# Mutating an antibody Fv against a glutaredoxin domain-containing protein

The target was a glutaredoxin domain-containing protein from Cyclophyllidea: MDSRSFIEAKIAQRPILLIGKAYDPLSREVAQYLKNLDLNKGHNNIFEELYIDQRQDVSVIDTYIYHKWLTKCRTVPHLFIRGEYIAGGMDLIWLLRKGVLRKLLTNQCIC

The starting Fv, numbered sequentially along its heavy (H:) and light (L:) chains: VH: EVQLVESGGGLVQPGGSLRLSCAASGFTIYWYNNNWVRQAPGKGLEWVSYIARFDDKTYYADSVKGRFTISRDNAKNSLYLQMNSLRAEDTAVYYCARSPGGFPFNRRKGTLYYWGQGTLVTVSS VL: DIVMTQSPLSLPVTPGEPASISCRSSQSLIDSDGENELDWYLQKPGQSPQLLIYLASNRYSGVPDRFSGSGSGTDFTLKISRVEAEDVGVYYCMQGLSDPTFGQGTRLEIK

Folding the sequences together gives this model.
Amino acid sequence: MDSRSFIEAKIAQRPILLIGKAYDPLSREVAQYLKNLDLNKGHNNIFEELYIDQRQDVSVIDTYIYHKWLTKCRTVPHLFIRGEYIAGGMDLIWLLRKGVLRKLLTNQCIC
Amino acid sequence: EVQLVESGGGLVQPGGSLRLSCAASGFTIYWYNNNWVRQAPGKGLEWVSYIARFDDKTYYADSVKGRFTISRDNAKNSLYLQMNSLRAEDTAVYYCARSPGGFPFNRRKGTLYYWGQGTLVTVSS
Amino acid sequence: DIVMTQSPLSLPVTPGEPASISCRSSQSLIDSDGENELDWYLQKPGQSPQLLIYLASNRYSGVPDRFSGSGSGTDFTLKISRVEAEDVGVYYCMQGLSDPTFGQGTRLEIK
Repeated sequence: MDSRSFIEAKIAQRPILLIGKAYDPLSREVAQYLKNLDLNKGHNNIFEELYIDQRQDVSVIDTYIYHKWLTKCRTVPHLFIRGEYIAGGMDLIWLLRKGVLRKLLTNQCIC
Repeated sequence: EVQLVESGGGLVQPGGSLRLSCAASGFTIYWYNNNWVRQAPGKGLEWVSYIARFDDKTYYADSVKGRFTISRDNAKNSLYLQMNSLRAEDTAVYYCARSPGGFPFNRRKGTLYYWGQGTLVTVSS
Repeated sequence: DIVMTQSPLSLPVTPGEPASISCRSSQSLIDSDGENELDWYLQKPGQSPQLLIYLASNRYSGVPDRFSGSGSGTDFTLKISRVEAEDVGVYYCMQGLSDPTFGQGTRLEIK
């Protein structure tokens, strides 16, 4: 499975996908917030974290996301909800810290 | 597949009103900045208005402020432009266009990467 | 408002030859992230506009590599390395730093 097909499959598999790098503090901050919501309670597979920093194709994945979703930077984290790109990098951090991400998750009936 | 389909154009007298609709499919309209852009016959493009993703902040070109109102209906996945006090210079093809899912607090108006087919508004007596 | 000035306004080109279109802004288009908020669009006859280049130099998905964008600050260029018949139409630059404004358009025609 090529890098593009792999990423698209992951985006389609879960209602919430966070793509990050394990060493990245911003990726960890968003991941911790989402984990604290306990979304995978019971048998539900709602939230998945995908860390790409140890992959051989990390630069291909970064470039693919940048071009397909017209992101402003090639940095993690990236958040997808129900197959749609929400935000990445510092934009995602701002959504989190301003409480907008909580409101967005509530409006999608995910929480 | 992303689609934007405008409707509601037509002939209207100066001083009249008209409401344009843009039906979105293949994406959730709430998640993106959505714009109206117009083109007078034989002329260039002019941005008209946009409504921001998530927080419903609205922005207008000076030429339409106070006369036009952009709005969004998330349940119908649709964008609207209410046009009041129409003038001959408002005659144009009106396009709806989606900007990237950028952050609404960053002041970028965004790249217009999906466009509808347009709907013609003619303002004449 | 930021004024966008294109030149030339009319560009007759022999197929297979290069073409170049200039766009100048009345003020710098560099945003707070260091990106140039300048896009290029093509409107083919009878069609809606379509995106070619975003953030000055990034080709949108599906755009042929004969199209390239360059420039920074106030001075930007769109180049077509070898013009094809399908490239005819009107080219617009647009700034996205503030309320969007477009250049006047450059009509590219086959001579």

Every structure and binding effect here was computed, and none was measured.

## Trial 1: H:W31R/L:Y54F

With H:W31R/L:Y54F, binding was expected to decrease relative to the starting design, our first reference. In CDR-H1, H:W31 had rested against target residues I81, E84, I86, L104 and Q108 (target residues carry no prefix). Framework residue L:Y54 had touched L70 and hydrogen-bonded to H67. The variant could not be placed reliably, but burying a charge or removing that hydroxyl could each have been costly.

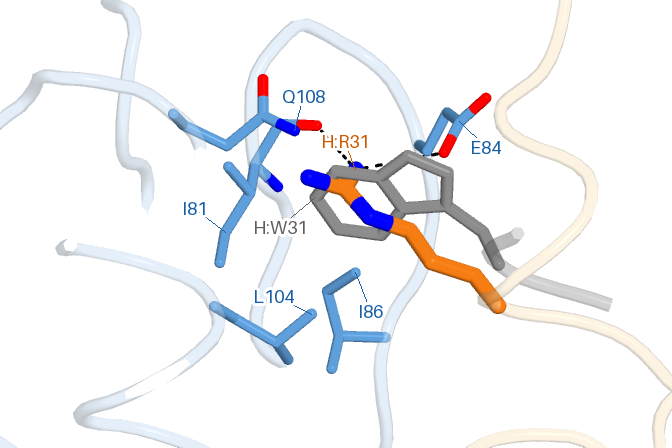
H:W31R near target I81, E84, I86, L104 and Q108, with the old side chain gray, the new one orange and target residues blue. The close-ups each come from a single predicted structure, whose polar contacts are dashed; the text counts only contacts that most of the models share.

## Trial 2: H:G101D/H:F103W/H:R108L

In CDR-H3, H:G101D/H:F103W/H:R108L made for a worse predicted binder. H:F103 had lain against D91, W94 and L95, while H:R108 only grazed K72 and H:G101 had no lasting contact. The new binding mode was uncertain, so we could not assign a cause.

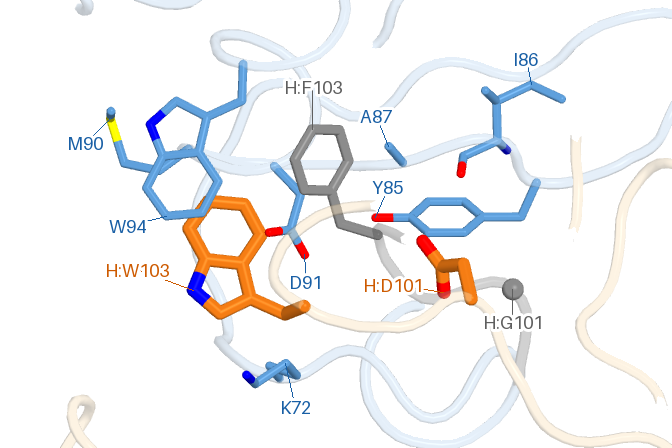
H:F103W and H:G101D, laid onto the earlier pose, near target K72, Y85, I86, D91 and W94.

## Trial 3: H:F105Y/L:Y60F

The H:F105Y/L:Y60F change was roughly neutral for predicted binding. H:Y105 reached M90 and W94, where the phenylalanine had made no consistent contact. In CDR-L2, L:F60 still touched L70, suggesting that its hydroxyl was dispensable. The reference stayed.

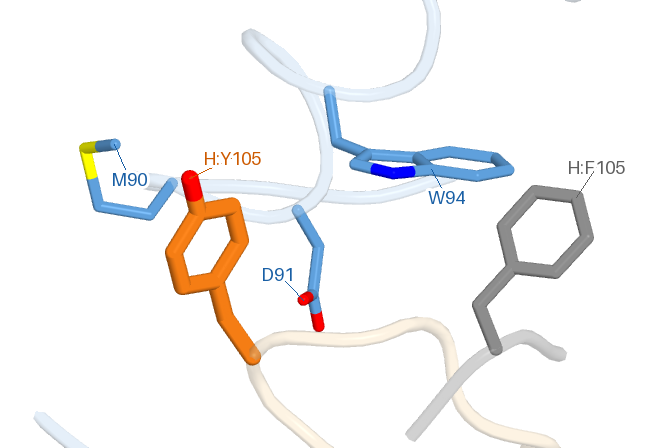
H:F105Y near target M90, D91 and W94, with the old binder laid onto the new pose.

## Trial 4: H:W31Y/H:F103S/H:P104L

After H:W31Y/H:F103S/H:P104L, the binder showed a large gain in predicted affinity and became the reference. H:Y31 gave up I81, kept E84, I86 and L104, and hydrogen-bonded to Q108. H:S103 traded the ring's packing for a hydrogen bond to D91. H:L104 took over the D91, W94 and L95 patch, which proline had not engaged, and added a backbone hydrogen bond to D91, plausibly through the amide hydrogen that proline lacks. H:Y32 lost its bond to E84. The three mutations shared the credit.

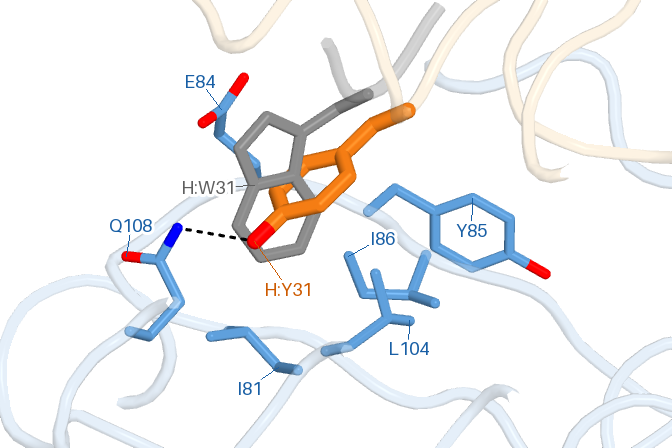
H:W31Y near target I81, E84, I86, L104 and Q108.

## Trial 5: H:F105S/H:R108L

Once H:F105S/H:R108L was introduced, the binder was modelled as neither tighter nor weaker. H:F105 now lay against D91 and W94, and H:R108 brushed L70 and K72. Neither replacement kept those contacts, so they apparently contributed little. We kept the reference.

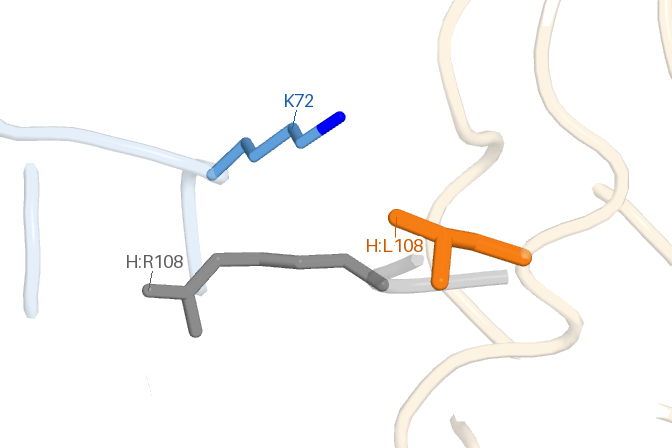
H:R108L near target K72, with the old binder laid onto the new pose.

## Trial 6: H:R53W/H:N106E/H:R108K

The binder carrying H:R53W/H:N106E/H:R108K underperformed the reference in predicted binding. In CDR-H2, H:R53 had hydrogen-bonded to the backbone of I86; tryptophan instead leaned on A87 and D91. H:N106 had touched K72, but neither H:E106 nor H:K108 held onto the target. Elsewhere, L:Y60 gained contact with L70, while H:Y30 lost L104, H:P100 lost L70 and H:L104 lost its packing against D91. The missing backbone bond was one plausible cause.

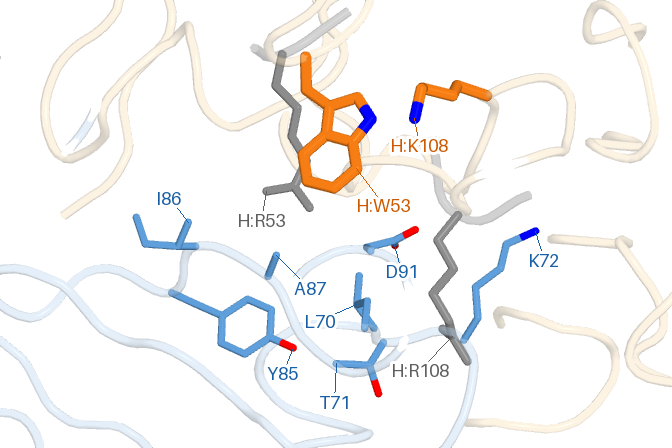
H:R53W and H:R108K near target L70, K72, I86, A87 and D91.

## Trial 7: H:Y31R

With H:Y31R alone, binding was expected to fall far below the reference. Tyrosine had covered E84, I86 and L104 while bonding to Q108; arginine left no trustworthy placement. Despite the nearby acid, this partly hydrophobic site seemed to prefer a ring to a flexible cation.

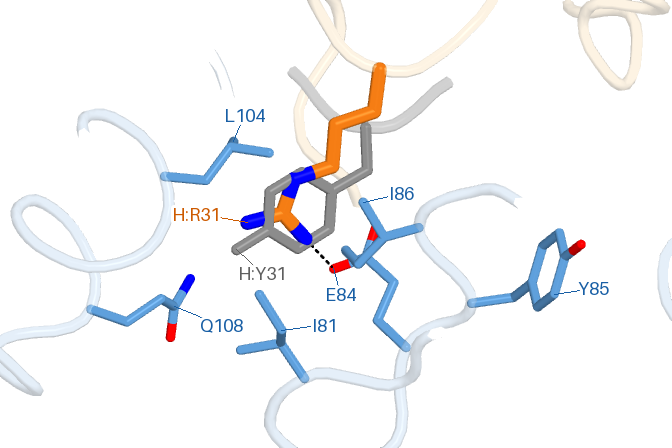
H:Y31R near target E84, I86, L104 and Q108.

## Trial 8: H:R53F/L:L55I

H:R53F/L:L55I made for a far worse predicted binder. H:F53 merely grazed I86, having no side-chain donor to replace arginine's hydrogen bond. In CDR-L2, isoleucine lost leucine's faint contact with Y66. Together with trial 6, this pointed toward H:R53, although neither trial isolated it.

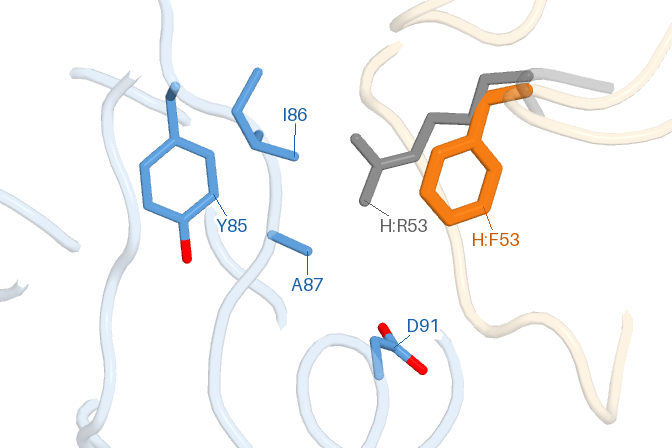
H:R53F near target Y85, I86, A87 and D91.

## Trial 9: H:Y31D/H:G101P

The H:Y31D/H:G101P change badly hurt predicted binding. H:D31 kept I86 and the bond to Q108, but lost L104 and placed a negative charge beside E84, where repulsion was likely. H:P101 met Y85, which glycine had not. The hydrogen bonds from H:T28 to E84 and from L:Y54 to H67 also disappeared.

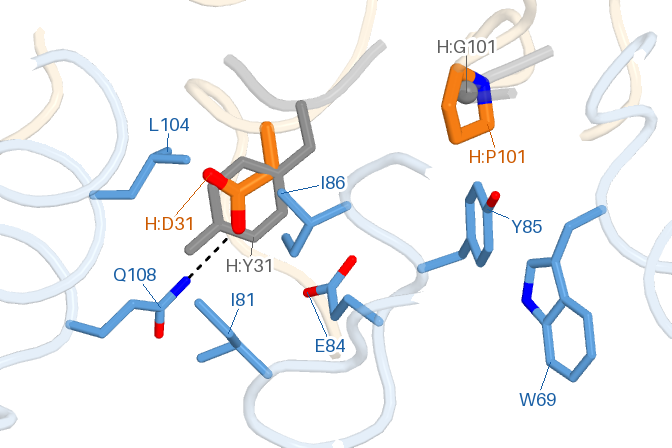
H:Y31D and H:G101P near target E84, Y85, I86, L104 and Q108.

## Trial 10: H:Y31K/H:F105W

After H:Y31K/H:F105W, the binder showed a large loss in predicted affinity. The mutations replaced one ring lying against E84, I86 and L104 and enlarged another beside D91 and W94. No dependable complex emerged. By analogy with arginine, lysine was the likelier cause, though tryptophan could have contributed.

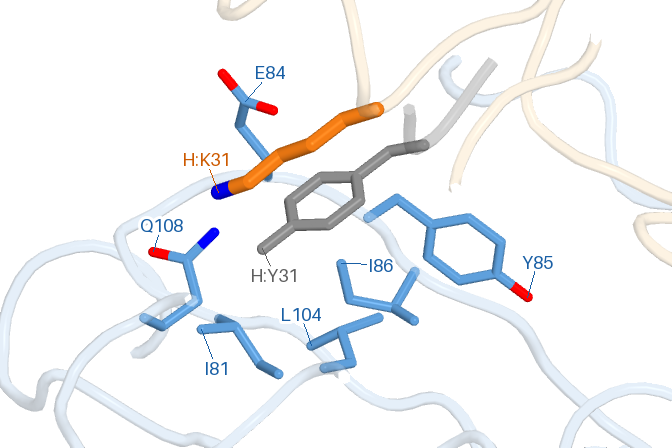
H:Y31K near target E84, I86, L104 and Q108.

## Trial 11: H:Y30T

Once H:Y30T was introduced, the binder became weaker by prediction. This CDR-H1 tyrosine had touched L104, and threonine, probably too short, did not. The salt bridge from L:D33 to K72 was lost as well.

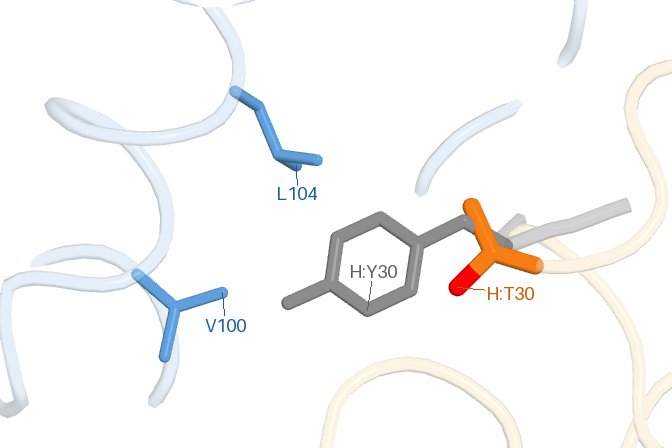
H:Y30T near target V100 and L104.

## Trial 12: H:G101P

The binder carrying only H:G101P was predicted to outperform the reference, and replaced it. Proline settled against Y85, where glycine offered no side chain, and may also have stiffened CDR-H3. In CDR-L1, L:E35 gained a salt bridge to R74 while L:D33 lost its bridge to K72. This implicated H:Y31D in the loss in trial 9.

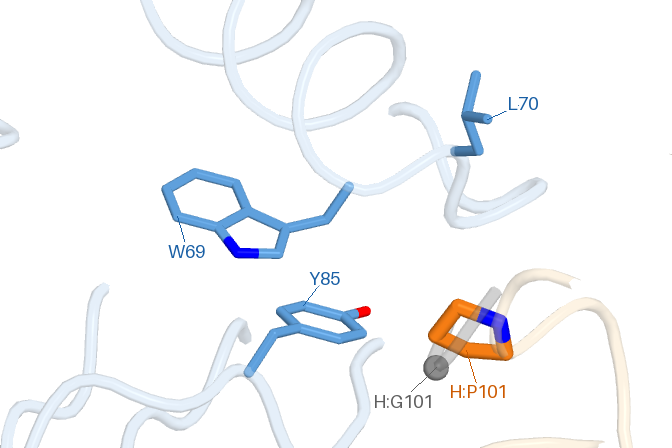
H:G101P near target W69, L70 and Y85.

## Trial 13: H:S103R/H:Y113Q

With H:S103R/H:Y113Q, binding was expected to increase, and this variant became the reference. By then H:S103 only skimmed K72 and D91; the longer arginine lay against both and formed a salt bridge with D91. At the end of CDR-H3, H:Q113 retained just a trace of tyrosine's contact with L70, and H:F105 drew away from M90 and D91. The salt bridge was an attractive explanation, but was not tested alone.

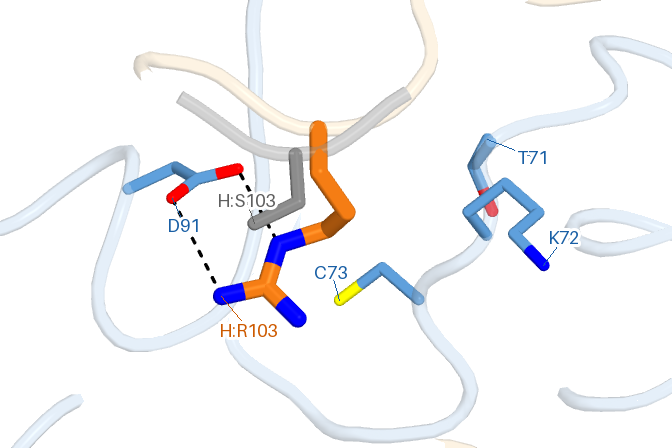
H:S103R near target T71, K72, C73 and D91.

## Trial 14: H:P100S

H:P100S made for an essentially unchanged binder in the prediction. Serine touched L70 as proline had, suggesting that this CDR-H3 contact did not require a ring. The reference stayed.

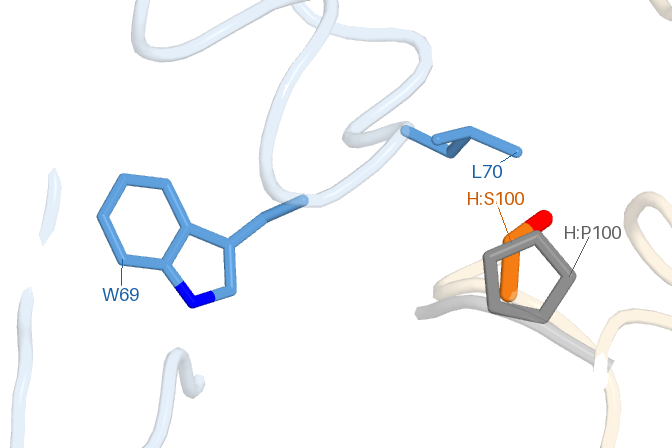
H:P100S near target W69 and L70.

## What the predictions favored

The best design came from trial 13. It carried H:W31Y/H:G101P/H:F103R/H:P104L/H:Y113Q relative to the start and was predicted to bind far better, with a confidently modelled interface.

Its sequence: VH: EVQLVESGGGLVQPGGSLRLSCAASGFTIYYYNNNWVRQAPGKGLEWVSYIARFDDKTYYADSVKGRFTISRDNAKNSLYLQMNSLRAEDTAVYYCARSPPGRLFNRRKGTLQYWGQGTLVTVSS VL: DIVMTQSPLSLPVTPGEPASISCRSSQSLIDSDGENELDWYLQKPGQSPQLLIYLASNRYSGVPDRFSGSGSGTDFTLKISRVEAEDVGVYYCMQGLSDPTFGQGTRLEIK

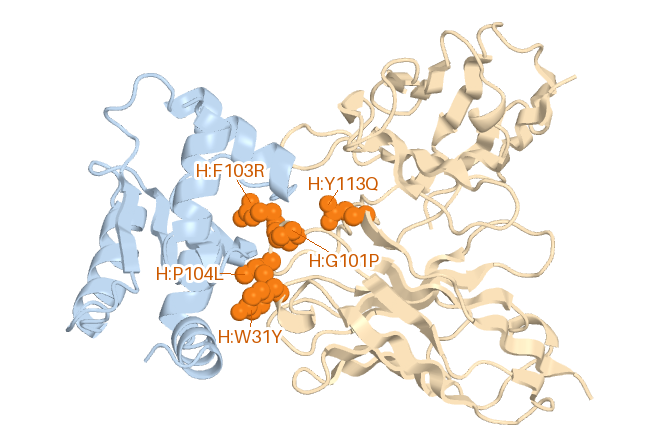
The final complex, with the target pale blue, the binder pale orange and side chains that differ from the start as orange spheres.

Around target I86 and L104, the predictions favored aromatic side chains: H:Y30, H:Y31 and the unvaried H:F54. Hydrogen bonds framed that patch, from H:Y31 to Q108, H:T28 to E84 and H:R53 to the I86 backbone. In CDR-H3, they favored proline at H:101 against Y85, arginine at H:103 paired with D91, and leucine at H:104 covering L95 while its backbone bonded to D91, though only the proline was tested alone. The light chain answered K72 and R74 with the acids L:D31, L:E37 and L:E35, while L:Y54 held H67 and L70.

H:100, H:105 and H:108 tolerated some substitution. The predictions argued against a charge of either sign at H:31, a short side chain at H:30 and, less conclusively, an aromatic ring in place of H:R53.